Q: What surface does this 66-residue minibinder cover on its target, a bacterial HIT domain-containing protein?

The target is: MCYDKNNTFAKILRGDIPSNTIYEDYYTLAFKDIDPCTPFHVLIVPKGDYVSLSDFSQKASDSEILGFVRAIGNIIYQFNLAEKGYRIVANSGSDANQEVLHFHLHMLAGRKLGSMCK

The starting binder is: MTELEELMAKIESGEITEEMTEKKLKEYQKLLIENADTDKFPPEVAKKYAEYRALIYVHGKYLYSQ

Computed backbone of the complex, before any changes:
């Protein structure tokens, strides 16, 4: 699986196209989903060229992995999501309907989220 | 030379230090929190965001390559 440097999230990371960014640090960018399904629906991406979670886990440096997990915690804290709760989803491959081949997490919150699968 | 290449050169030379970029990152993060509910920004704010993002992106890439 080859990383396509022209994917939408790569363009967002470079600043070639805009995003509604809500969090950024050296390791991580988070921005609002353009088609949200919950009141809080944010995409969280590492900045390196990783197509999926498994790709990230195998290829990213320790500092990138640690920084990414810490950033997730920072977002939860800054938006006060821990009290009422949130759901994090990683989609990989066609069965999971991964649309952009840059590793990303969905973070969903702001209402009752229902069962894991419909 | 592109803006990103100029930034990289300044980072590599030490003209832009990690401490300087961390200060800018904190400024940027404060603005992101303050404007989380906003869909659109005045042009001067949008330009400032673009400048922060360029610096953070390039400096992050430099640190990853070390």
């Amino acid at each position: 699986m080859c990383y396509d440097k022209n994917n939408t999230f790569a363009k967002i990371l470079r600043g070639d196209i805009p995003s509604n960014t809500i969090y950024e640090d050296y390791y991580t960018l988070a921005f609002k989903d353009i088609d949200p399904c919950t009141p809080f629906h944010v995409l969280i991406v590492p900045k390196g060229d990783y197509v999926s979670l498994s790709d990230f886990s195998q290829k990213a440096s320790d500092s990138e992995i640690l920084g990414f997990v810490r950033a997730i915690g920072n977002i939860i804290y800054q938006f006060n999501l821990a009290e009422k709760g949130y759901r994090i989803v990683a989609n990989s491959g066609s069965d999971a309907n991964q649309e952009v081949l840059h590793f990303h997490l969905h973070m969903l919150a702001g209402r009752k989220l229902g069962s894991m699968c419909k | 030379m592109t803006e990103l290449e100029e930034l990289m050169a300044k980072i590599e030379s030490g003209e832009i230090t990690e401490e300087m970029t961390e200060k800018k990152l904190k400024e940027y993060q404060k603005l992101l929190i303050e404007n989380a509910d906003t869909d659109k920004f005045p042009p001067e704010v949008a330009k400032k965001y673009a400048e922060y993002r360029a610096l953070i992106y390039v400096h992050g890439k430099y640190l990853y390559s070390q």

A: It covers the strand and loops from target T21 to Y27, along with nearby helical residues such as I12, L13 and R14, mainly using its second and third helices. All structures and binding effects here are computed, not measured.

Q: Does the binder's L4K mutant bind less well than the start?

A: No, it is predicted to bind better. In the first helix, L4 makes no lasting target contact, whereas lysine donates a hydrogen bond to the backbone of target R14. Its long reach and amino group likely explain the gain. L4K is kept.

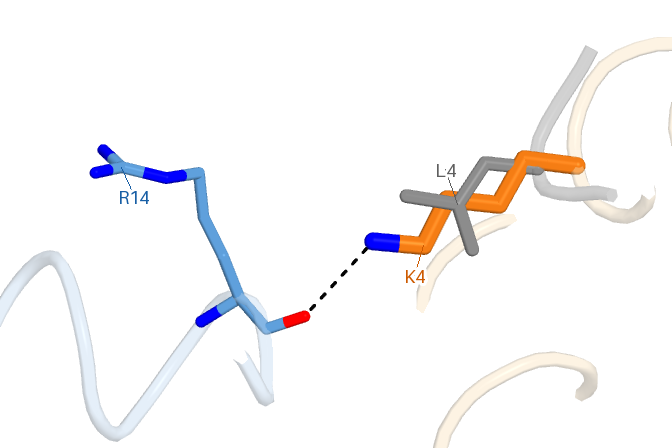
L4K beside target R14, with the old side chain gray, the new one orange and the target blue. Each close-up shows one of several predicted models, with close polar atoms joined by dashes; the text follows the consensus of the predictions, so the two can differ.

Q: Is Y64W favourable or unfavourable?

A: Neither; it looks neutral in the prediction, so tyrosine stays. Both rings lie against target Y27 and E64 from the third helix. Tryptophan loses a hydrogen bond to the backbone of target Y26 but reaches target K47 and G48, while binder R53 adds packing against target E24. These changes may cancel.

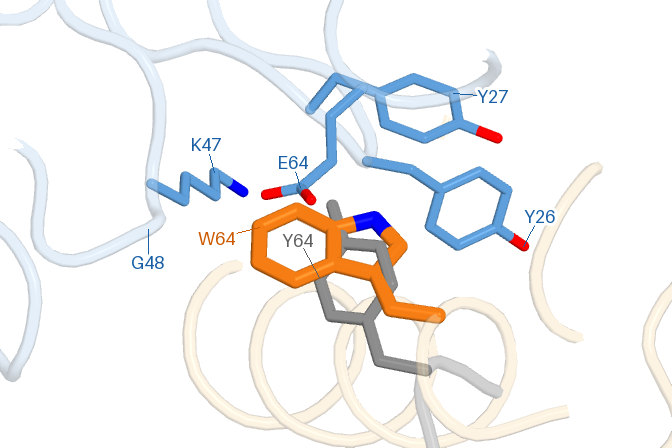
Y64W with target Y26, Y27, K47, G48 and E64.

Q: How does I56M alter the interaction?

A: The predicted interaction is greatly diminished. I56, in the third helix, rests against target Y26, and with methionine the binder cannot be placed reliably. A compact, branched side chain may fit better than a long, flexible one.

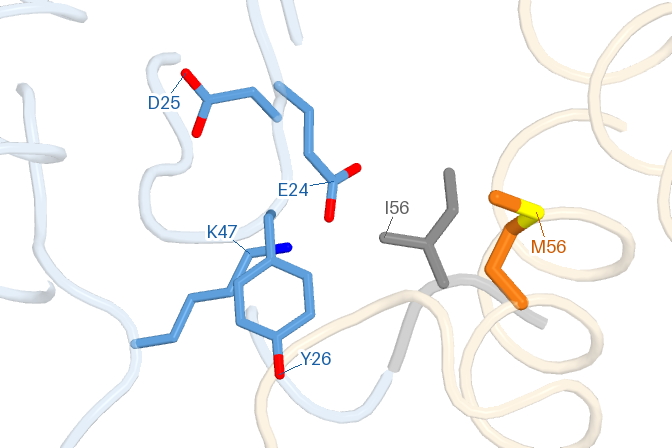
I56M with target E24, D25, Y26 and K47.

Q: True or false: compared with the best design so far, L32G changes binding very little.

A: False; predicted binding deteriorates sharply. L32, in the second helix, covers target T21, I22 and Y23, while the mutant has no dependable bound position. Glycine removes the side chain and may also loosen the helix.

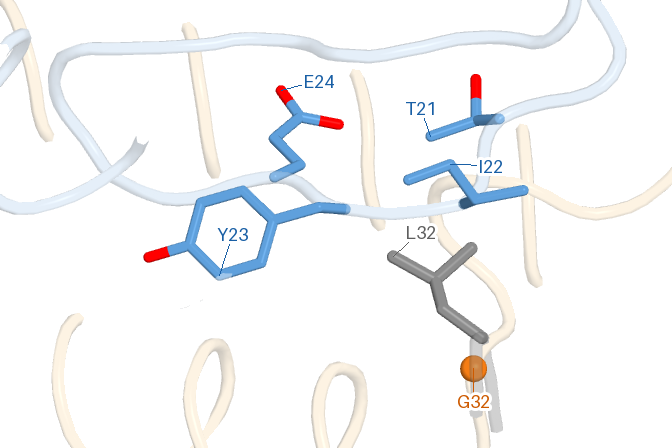
L32G laid onto the earlier design's pose, with target T21, I22, Y23 and E24.

Q: Does the L25F mutant bind less well?

A: Yes, it is expected to bind far less well. Binder L25, also in the second helix, sits against target D25 and Y26. Phenylalanine leaves the complex uncertain, perhaps because its rigid ring is too bulky here.

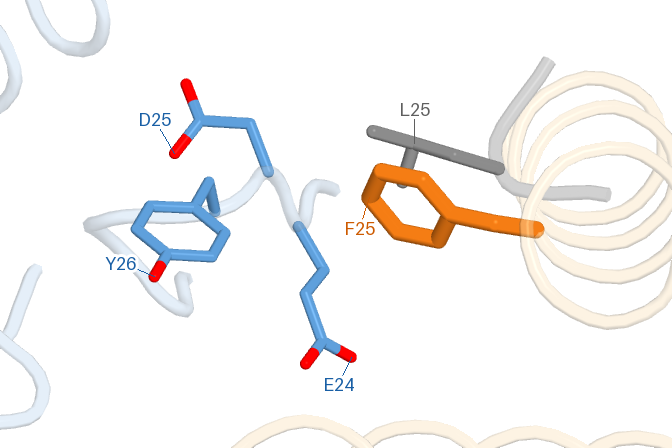
L25F with target E24, D25 and Y26.

Q: Does D37E help or hurt?

A: It hurts predicted binding. Neither acid holds a steady target contact from this binder loop, so the contacts do not explain the loss.

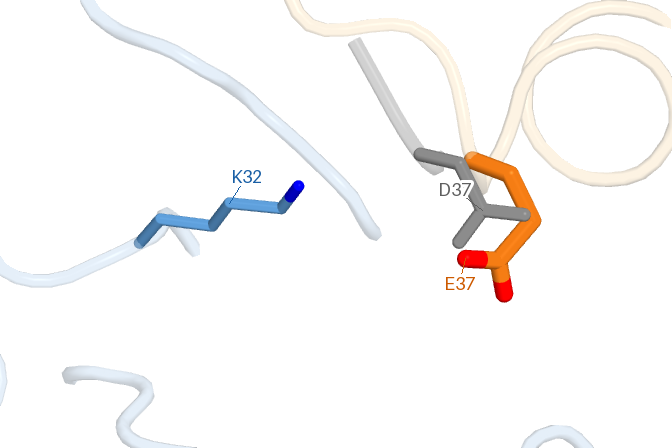
D37E with target K32.

Q: What does L32N do to the interaction?

A: It greatly weakens the modelled interaction. Leucine's packing against target T21, I22 and Y23 gives way to an uncertain placement. Asparagine is similar in size but polar, suggesting that this patch needs a hydrophobic partner.

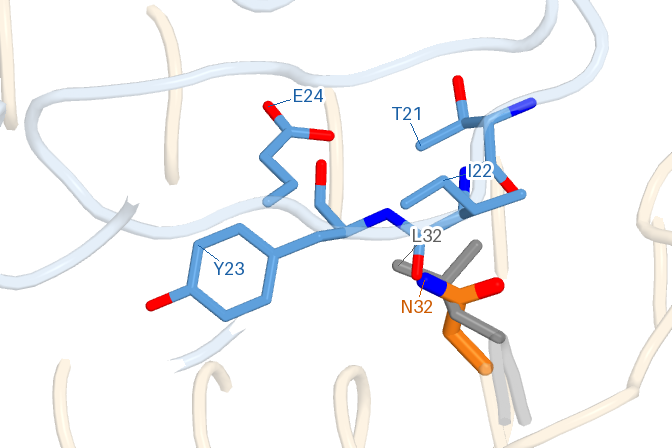
L32N with target T21, I22, Y23 and E24.

Q: Is it true that A36P makes little difference?

A: No, predicted binding improves greatly. In the binder's loop, A36 touches target F79 and hydrogen-bonds through its backbone to target K32. Proline only grazes target N20 and K32, and binder L32 loses target I22. However, binder D37 and T38 gain hydrogen bonds to target N20, and T38 also bonds to the backbone of target S19. Proline restricts the backbone, so it probably sets the loop in a shape that presents its neighbours well. A36P joins L4K.

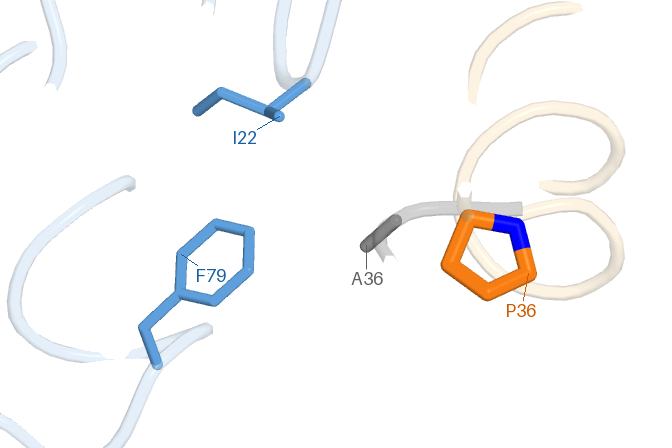
A36P with target I22 and F79.

Q: Does K4E bind less well than this double mutant?

A: Yes, less well by prediction. Glutamate cannot donate lysine's hydrogen bond to the backbone of target R14 and finds no lasting replacement, which supports the value of a donor here.

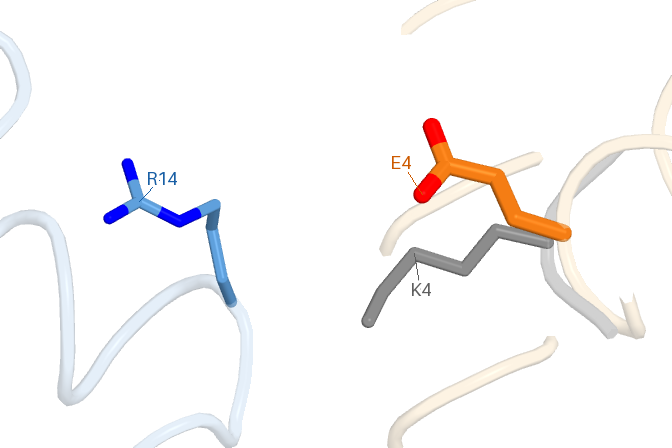
K4E with target R14.

Q: Is K61E favourable or unfavourable?

A: Unfavourable, as computed. Neither residue engages the target steadily from the third helix, but binder Y64 loses its hydrogen bond to the backbone of target Y26. The charge reversal may act indirectly.

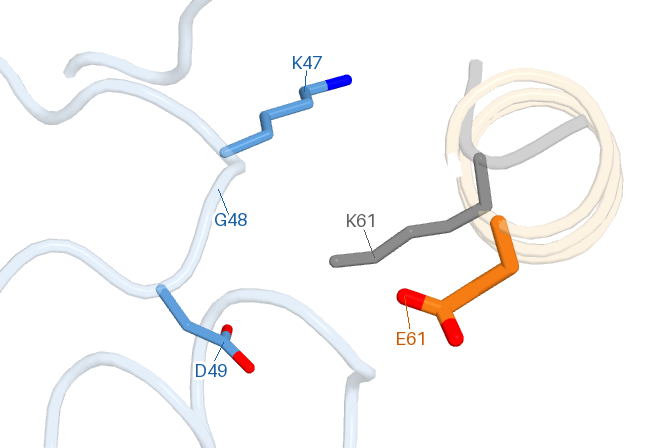
K61E with target K47, G48 and D49.

Q: How does Y57R affect the interaction?

A: The predicted interaction is much weaker. Y57, in the third helix, lies against target L13 and R14. Arginine instead hydrogen-bonds to the backbone of target L13 and forms a salt bridge with target E24, but approaches the like charge of target K47. Elsewhere, binder I33, P36 and Y64 gain contacts, while binder L32 and Y49 lose target T21. Repulsion and lost packing plausibly outweigh the new bonds.

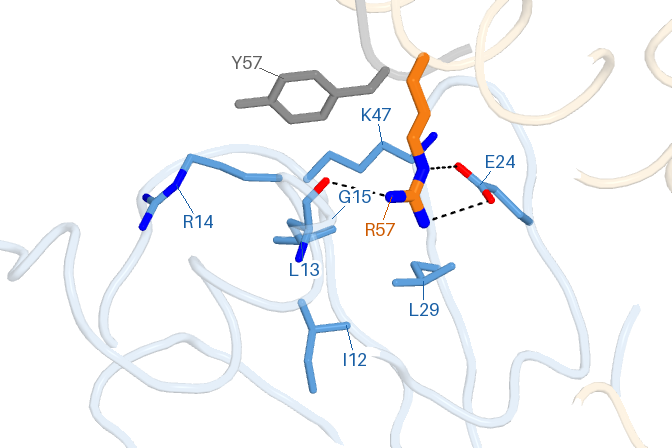
Y57R with target residues including L13, R14, E24 and K47.

Q: True or false: L32F leaves binding much the same.

A: False; computed binding falls steeply. Leucine now meets target T21 and Y23, whereas phenylalanine yields no trustworthy bound arrangement. Hydrophobicity alone seems insufficient, and size and shape probably matter too.

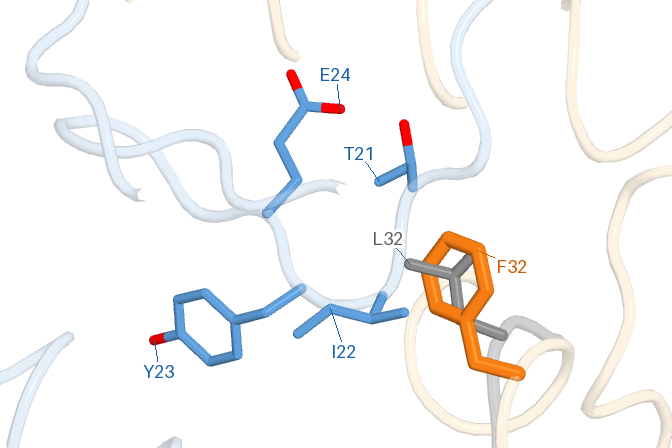
L32F with target T21, I22, Y23 and E24.

Q: Does the T38I mutant bind less well?

A: Yes, its predicted binding is weaker. From the binder's loop, T38 hydrogen-bonds to target S19 and N20 and touches target T21. Isoleucine retains only packing against target N20, and binder D37 loses its bond there too. Both side chains are branched, so threonine's hydroxyl is the likely advantage.

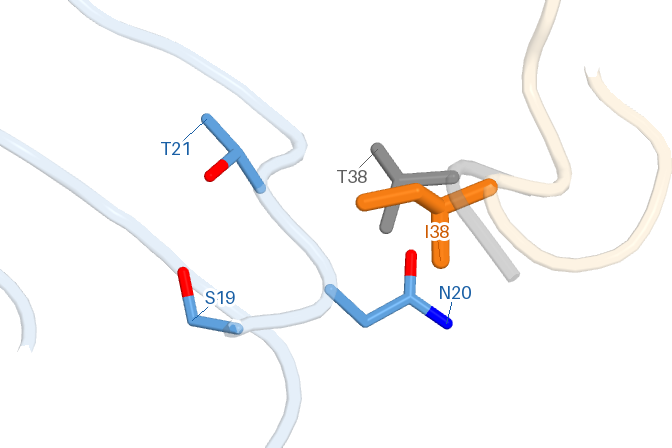
T38I with target S19, N20 and T21.

Q: Is L63P good or bad for binding?

A: It is predicted to be very unfavourable. Binder L63 leans on target Y26, and proline gives up that contact. Binder Y64 also loses its hold on target Y26 and E64. Lacking a backbone NH, proline probably disrupts this end of the third helix.

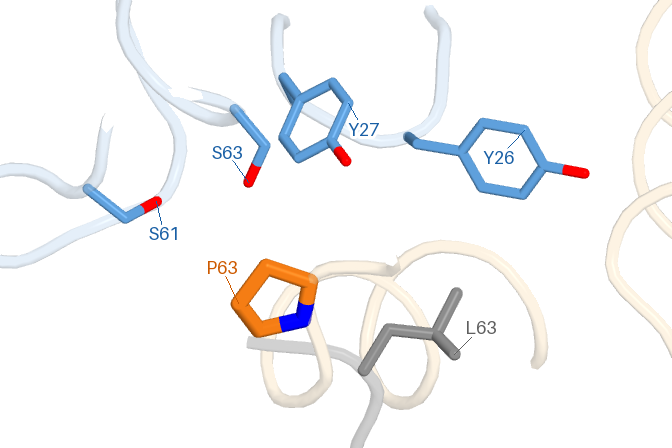
L63P with target Y26, Y27, S61 and S63.

Q: How does Y64R change the interaction?

A: The modelled interaction is enhanced, and Y64R is carried forward. Tyrosine bonds to the backbone of target Y26 and touches target Y27 and E64; arginine lies against target K47 and E64. Its positive charge may suit that glutamate, but no salt bridge appears and the lysine is also positive, so the cause is uncertain.

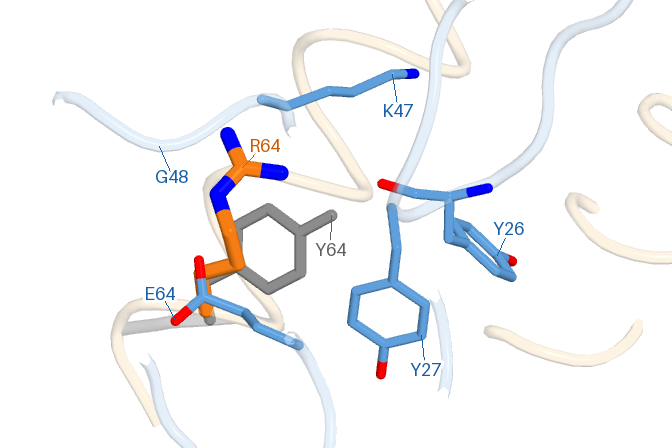
Y64R with target Y26, Y27, K47, G48 and E64.

Q: True or false: against the best design so far, I56L changes binding very little.

A: True, according to the prediction, so isoleucine stays. In this design binder I56 rests against target E24, and leucine does the same. Either branched shape seems to fit.

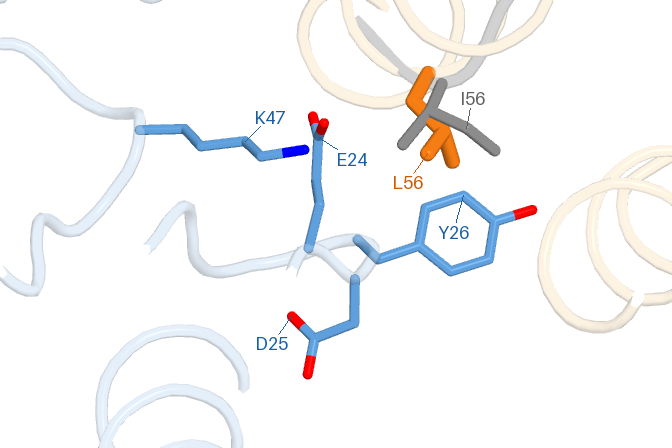
I56L with target E24, D25, Y26 and K47.

Q: Which design is best overall?

A: The one carrying L4K, A36P and Y64R, which has a confidently modelled interface and is predicted to bind far better than the start.

Its sequence is: MTEKEELMAKIESGEITEEMTEKKLKEYQKLLIENPDTDKFPPEVAKKYAEYRALIYVHGKYLRSQ

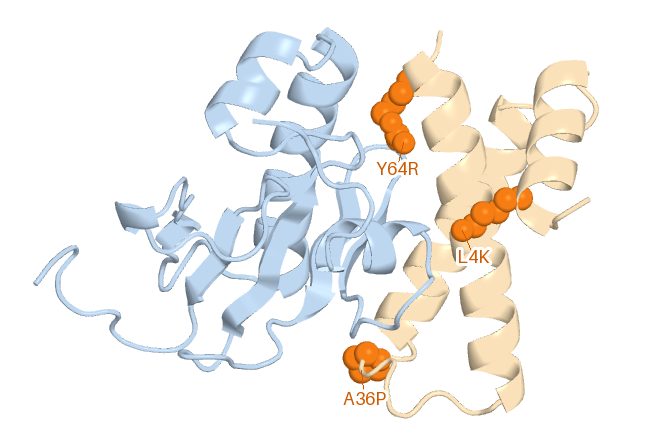
The whole final complex, with the target pale blue, the binder pale orange and the side chains from L4K, A36P and Y64R as orange spheres.

Q: What does this target want from a binder?

A: The predictions favour closely fitted packing along target T21 to Y26, with leucine at binder positions 25, 32 and 63 and isoleucine or leucine at 56, plus binder Y57 against target L13 and R14. Binder Y28, Q29 and R53 make polar bonds to target E24, though no mutant tests them.

Around that centre, they favour lysine as a donor at binder position 4, proline at 36, aspartate at 37 and threonine at 38 to meet target S19 and N20, and arginine at 64. They argue against larger rings at 25 or 32, glycine or asparagine at 32, methionine at 56, arginine at 57, glutamate at 4, 37 or 61, losing the hydroxyl at 38, and proline in the helix at 63.